A minibinder against Stage II sporulation protein AA

The starting design is a 66-residue helical minibinder that rests its first and third helices against Stage II sporulation protein AA, the anti-sigma F factor antagonist, from Solirubrobacter. Every structure and binding outcome here is a prediction, and nothing has been measured.

Target sequence: MSELARVAAQWHGDLPVAVVHGEVDAANVAEIGVALRSLVTNRSSVLIVDLSPTTYLDSAGINLMFSLGDELRGRQLNLRLVIAPRSPISRMLAITGLDKAYPTYATLDEALSA

Starting design: SLTPSEQRAERLRRRIEEALADLRKRGRKKEVAEWRKKLAKVTTEDEFQDLYIEVEEKHLAVLYNN

Modelled complex:
Amino acid sequence: MSELARVAAQWHGDLPVAVVHGEVDAANVAEIGVALRSLVTNRSSVLIVDLSPTTYLDSAGINLMFSLGDELRGRQLNLRLVIAPRSPISRMLAITGLDKAYPTYATLDEALSA
Amino acid sequence: SLTPSEQRAERLRRRIEEALADLRKRGRKKEVAEWRKKLAKVTTEDEFQDLYIEVEEKHLAVLYNN
């Protein structure tokens, strides 16, 4: 049975990076959310979510990002987003205002250096 | 029985149709009719992906920015 989406964790020192691969929709968004939240840690004030390898994202996935960012803000933590300009979903962040709500970077290196 | 590519194309078709149904309910009937003509012509996973992007950008704009 294939997974349509998954989260791969990367650690850059104490900075957690969640790389979201594949297709995020209403059927899997809760599982993706659990995986993202599991990377929140007391050792960093930041969670980086990299959507560059995300190939499908609808309103359920967009709502997850807003909800996650709001939850982190309530804990005085910060969401940073990464999406490559060539990503098929890059304009969706601009259309929904997600990239204005949370700092959004073209590369992981930029998000790490912020 | 379906290949992974065919399975993804089928998922994209259903997702496009769901977005079009919601757009129609929200008063975008002319645009939906034009997209249904395009949907009838697409056959490959890449074509479905391109059409999904076109439709979903409008759908999200209606949901979030309209």

Helix 1 presents arginines to the target's acidic loop residues E23 and D25 and meets target Y56. Helix 3 runs across a largely nonpolar surface that includes target P88, M92, I95 and F66. Each step alters the parent sequence, meaning the best design so far.

The first step makes R11->L and R15->K. Both arginines form salt bridges with target E23; R11 also touches target L4, and R15 reaches target D25 and Y56. The modelled interface deteriorates sharply, and no reliable binding arrangement emerges. Lost charge pairing is plausible, though the changes cannot be separated.

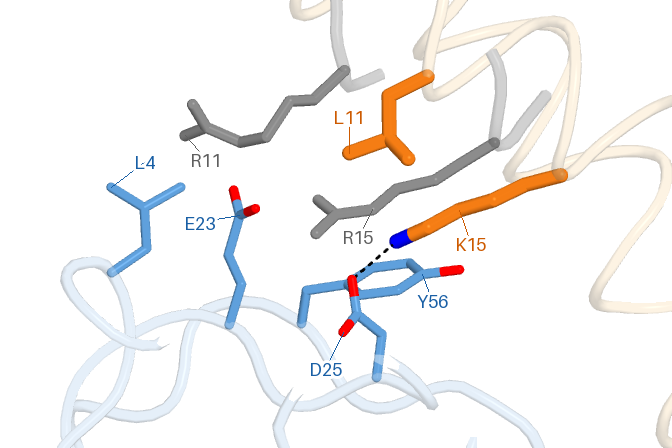
R11->L and R15->K near target L4, E23, D25 and Y56, with old side chains gray, new ones orange and target residues blue. Dashes in these pictures mark polar contacts in a single prediction; the text goes by what most predictions agree on, which may be fewer bonds.

Next comes E56->Y, at a helix 3 glutamate lying against target D58 and M92. The variant underperforms in silico. The tyrosine adds contact with target L57 and a hydrogen bond to the target S59 backbone, but binder Y52 loses its bond to the L57 backbone. The ring may crowd its neighbour.

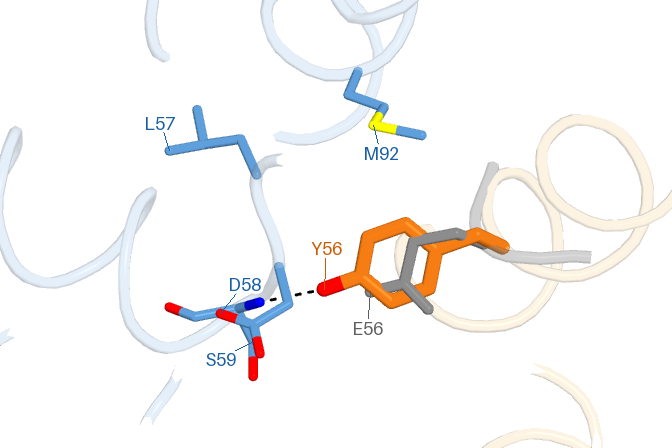
E56->Y with target L57, D58, S59 and M92.

The third step combines Y52->W and I53->L. Binder Y52 contacts target Y56 and M92 and hydrogen-bonds to the target L57 backbone, while I53 rests on target P88. The modelled interaction gets stronger, and both changes enter the parent sequence. Tryptophan gives up the hydrogen bond but also reaches target I89, and leucine keeps P88. Broader nonpolar burial may explain the gain, though neither change is isolated.

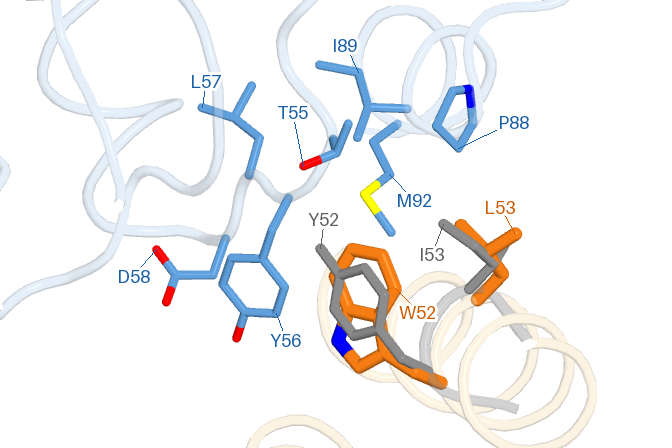
Y52->W and I53->L with target Y56, L57, P88, I89 and M92.

R15->E is then paired with L60->V. R15 pairs with target E23 and D25, and L60 sits against target S59, M92 and T96. This design underperforms badly in silico and cannot be placed with confidence. Glutamate would face like charges and valine has less reach, so either could be responsible.

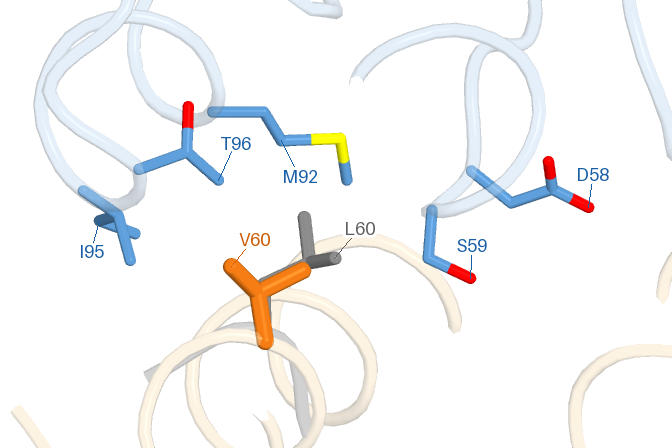
L60->V, overlaid on the parent pose, with target S59, M92 and T96.

R11->F replaces the arginine that touches target L4 and pairs with E23. The modelled interaction gets weaker. Phenylalanine lies against target E23 and Y56 but cannot form a salt bridge, and binder R15 loses its own bridge to E23. Aromatic contact seems a poor substitute for charge here.

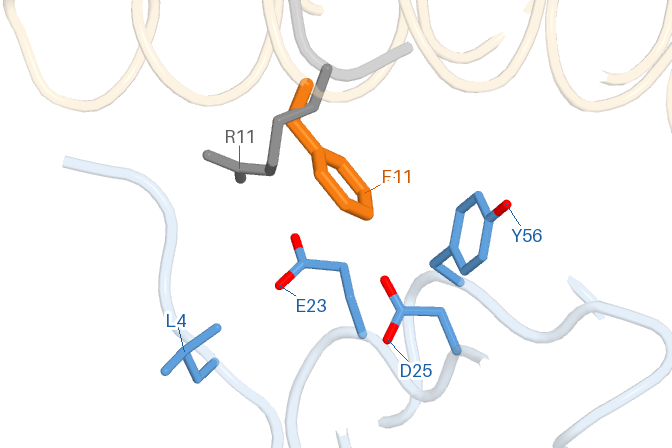
R11->F with target L4, E23, D25 and Y56.

With L60->S, the leucine against target S59, M92 and T96 becomes small and polar. The modelled interface deteriorates greatly. Serine only grazes M92 and T96, and binder L53 leaves target P88, suggesting that the leucine's nonpolar bulk helps seat helix 3.

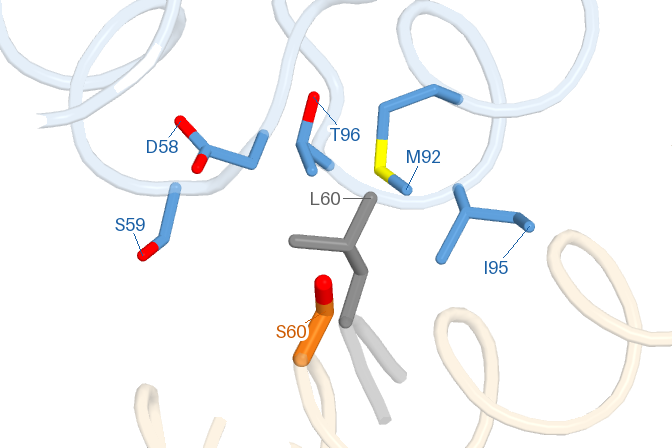
L60->S with target S59, M92 and T96.

R8->G removes a helix 1 side chain that forms a salt bridge with target E23. The modelled interaction gets much weaker. Glycine makes no lasting contact, and binder L53 again loses target P88. Beyond the missing charge, glycine's flexibility may loosen the helix.

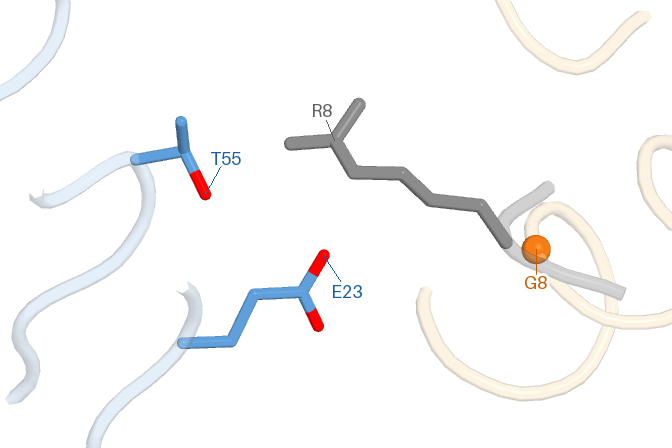
R8->G with target E23 and T55.

The next step makes W52->Y and Y64->F. W52 covers target Y56, I89 and M92, while Y64 touches target I62 and T96 and hydrogen-bonds to N63. The pair underperforms in silico. The tyrosine at 52 retains only target Y56; phenylalanine contacts target S59, I62, N63, F66 and T96 but has no hydroxyl to bond with. Either loss could matter.

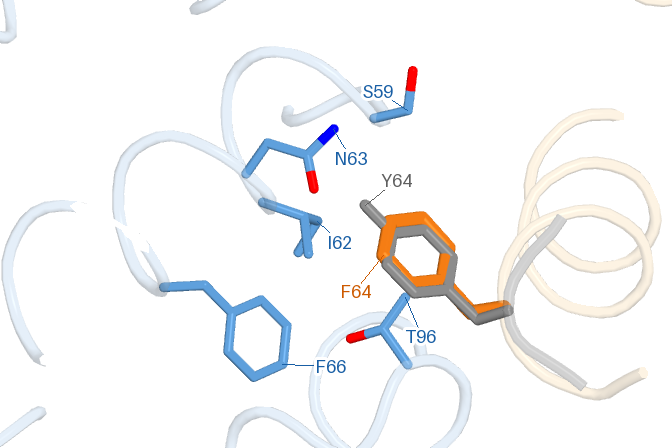
Y64->F with target S59, I62, N63, F66 and T96.

E56->A shortens a glutamate that, in this parent, leans on target M92. The variant outperforms in silico and becomes the parent sequence. Alanine hardly reaches M92, but binder Y64 gains a hydrogen bond to the target S59 backbone. A small, helix-favoring residue may let the helix settle, while removing a negative charge near target D58.

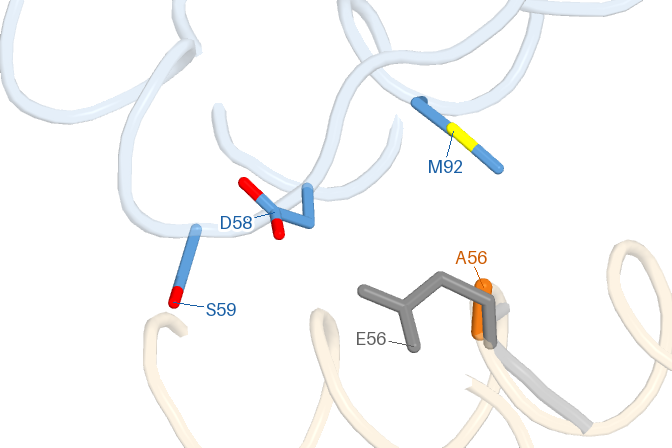
E56->A with target D58, S59 and M92.

R15->Y and L53->Q come together, replacing the arginine at target E23, D25 and Y56 and the leucine on target P88. The modelled interface deteriorates severely, leaving no dependable pose. Both charge pairing and a nonpolar contact are at stake, and this step cannot apportion the damage.

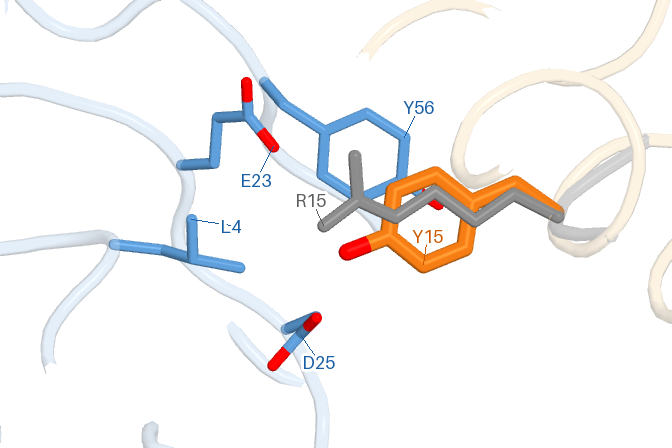
R15->Y, overlaid on the parent pose, with target E23, D25 and Y56.

Y64->H changes a tyrosine that now touches target S59, I62, F66 and T96 and hydrogen-bonds to N63 and the S59 backbone. The modelled interaction gets far weaker. Histidine holds no stable contact, and binder R8, L53 and L60 lose target E23, P88 and T96, respectively. The smaller, more polar ring probably cannot anchor this end of the helix.

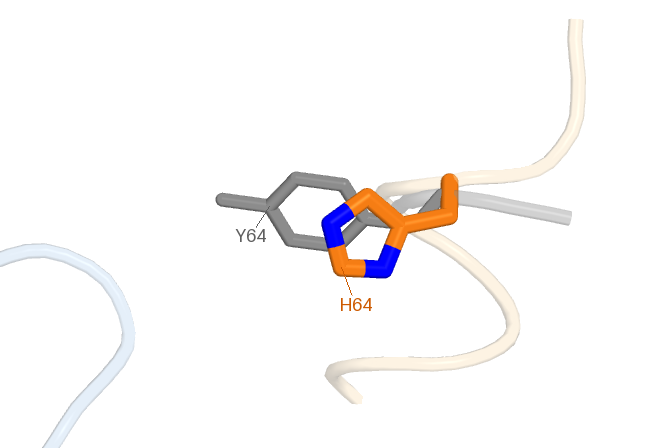
Y64->H, with the old binder overlaid on the new pose and no target residue near enough to draw.

The following step joins W52->F to E57->M. W52 lies against target Y56 and M92, and E57 contacts target I95 and forms a salt bridge with R91. In silico, the design underperforms by a wide margin. Phenylalanine keeps the tryptophan's partners and methionine meets target I95 and T96, but the binder shifts. Binder D50 takes over target R91, L53 moves from target P88 to M92 and I95, and R8 loses target E23. Losing the charge at 57 may drive this, though it is not isolated.

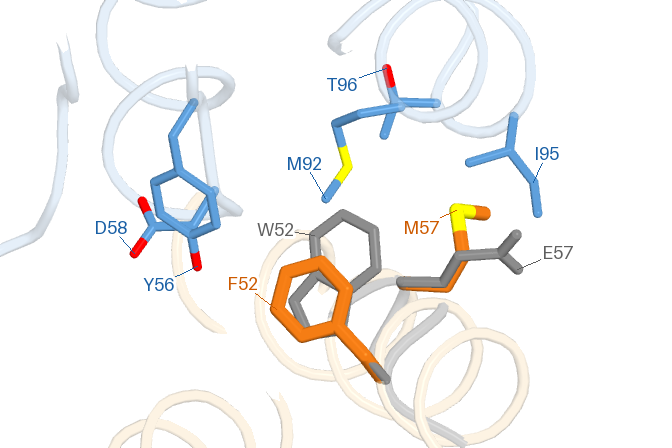
W52->F and E57->M, with the old binder overlaid on the new pose, beside target Y56, M92, I95 and T96.

W52->L is tried with A61->M, the tryptophan spanning target Y56 and M92 and the alanine just brushing target I95. The modelled interface deteriorates markedly. Methionine now rests against I95, but leucine keeps only Y56. Lost aromatic coverage is one possible cause, and added bulk at 61 another.

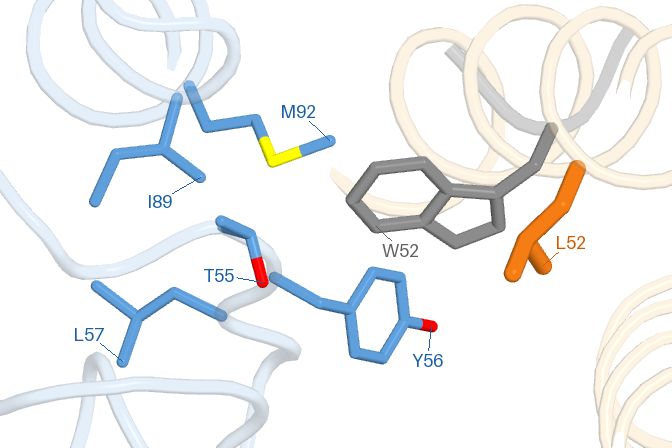
W52->L with target Y56, I89 and M92.

R15->Y now appears alone, at the arginine that pairs with target E23 and D25 and touches Y56. The modelled interaction gets weaker. Tyrosine keeps all these partners, but neutral hydrogen bonds replace the salt bridges, so charge appears to matter. The milder loss suggests that L53->Q added to the earlier damage.

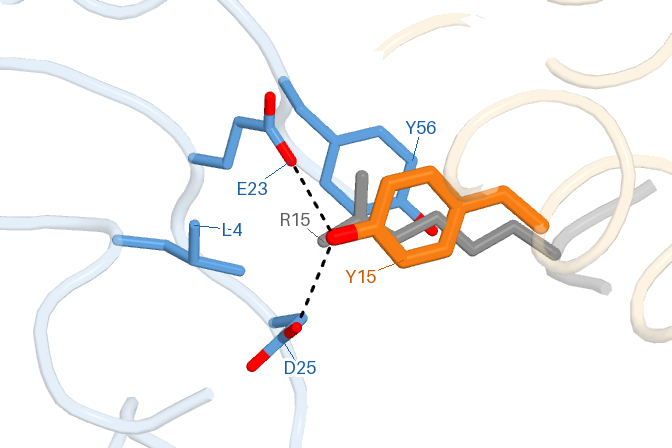
R15->Y with target E23, D25 and Y56.

L12->Y enlarges the helix 1 leucine resting against target Y56. It underperforms in silico. The new ring keeps that contact, but binder W52 loses target M92 while binder A56 moves against it. Extra bulk may disturb the tryptophan's fit.

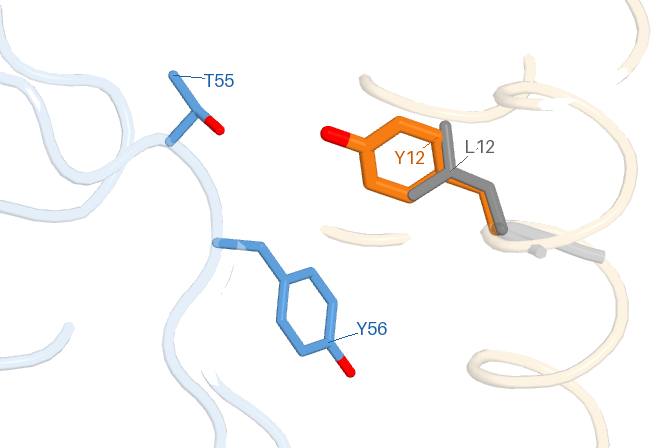
L12->Y with target T55 and Y56.

A56->P alters the alanine that skims target M92. The modelled interface deteriorates drastically, and the binder finds no convincing placement. Proline lacks a backbone amide hydrogen and probably kinks helix 3 in the middle of its binding face.

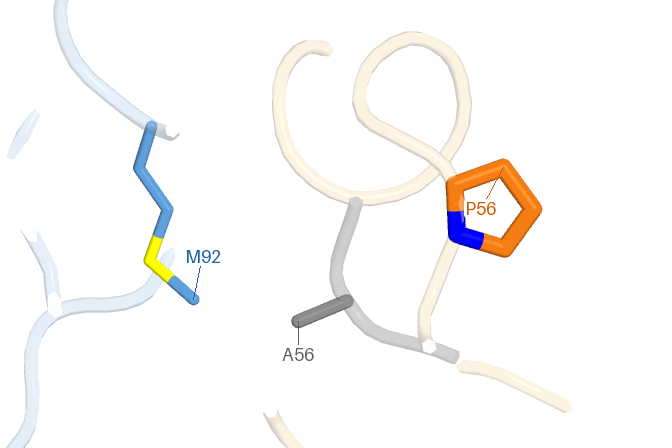
A56->P, overlaid on the parent pose, with target M92.

E57->D shortens the glutamate that touches target I95 and pairs with R91. The modelled interaction is essentially unchanged, and the parent sequence keeps glutamate. Aspartate preserves the same contacts, salt bridge included, so length seems flexible here.

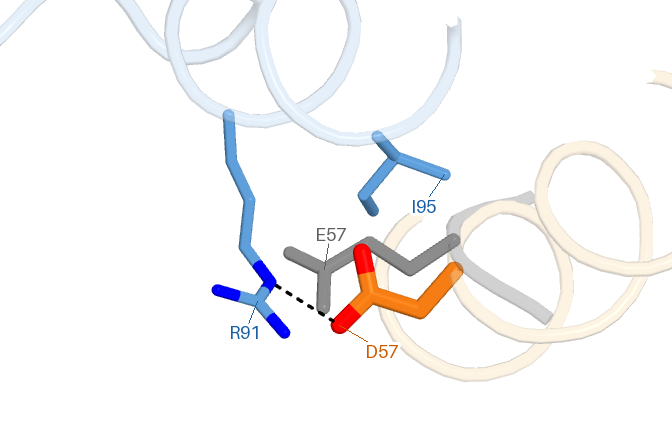
E57->D with target R91 and I95.

E57->R reverses the charge on that same partner of target R91 and I95. The modelled interaction gets much weaker, with no trustworthy pose. Repulsion from R91 is the likely reason, consistent with the tolerance for aspartate.

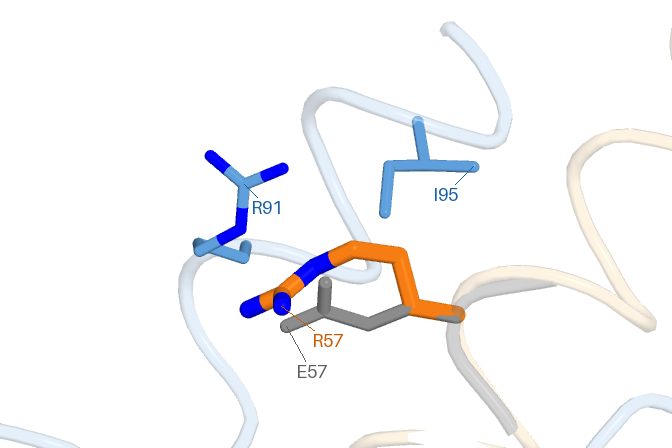
E57->R, overlaid on the parent pose, with target R91 and I95.

L12->R puts a charge in place of the leucine against target Y56. The variant underperforms heavily in silico. Arginine finds no consistent partner, and binder R8, W52 and L53 lose target E23, M92 and P88, respectively. Despite the acidic loop nearby, this position seems to need a compact nonpolar side chain.

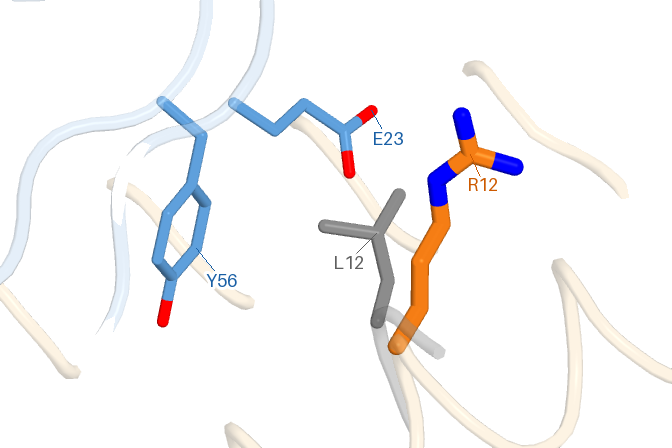
L12->R with target E23 and Y56.

The best design overall carries Y52->W, I53->L and E56->A. It far outperforms the starting design in silico, and its interface is predicted with confidence.

Final design: SLTPSEQRAERLRRRIEEALADLRKRGRKKEVAEWRKKLAKVTTEDEFQDLWLEVAEKHLAVLYNN

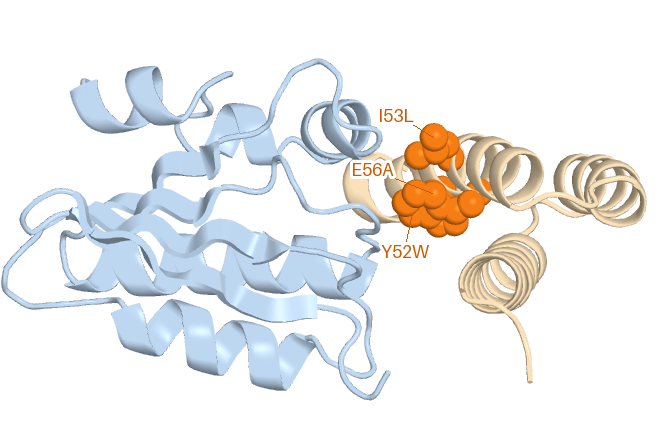
The final complex, with target pale blue, binder pale orange and side chains that differ from the start as orange spheres.

The predictions favor a binder that matches the target's charges and covers the nonpolar surface between them. On helix 1, that means arginines at 8, 11 and 15 facing target E23 and D25, and leucine at 12 against target Y56. On helix 3, they favor tryptophan at 52 over target Y56 and M92 together with leucine at 53 on target P88, alanine at 56, either acidic residue at 57 for target R91, and leucine at 60 against target M92 and T96. Tyrosine at 64 supplies both a ring for target I62 and F66 and hydrogen bonding to target N63 and S59. The predictions disfavor removing the helix 1 charges, bulky rings at 12 or 56, positive charge at 12 or 57, smaller polar residues at 60 or 64, and glycine or proline in the contacting helices.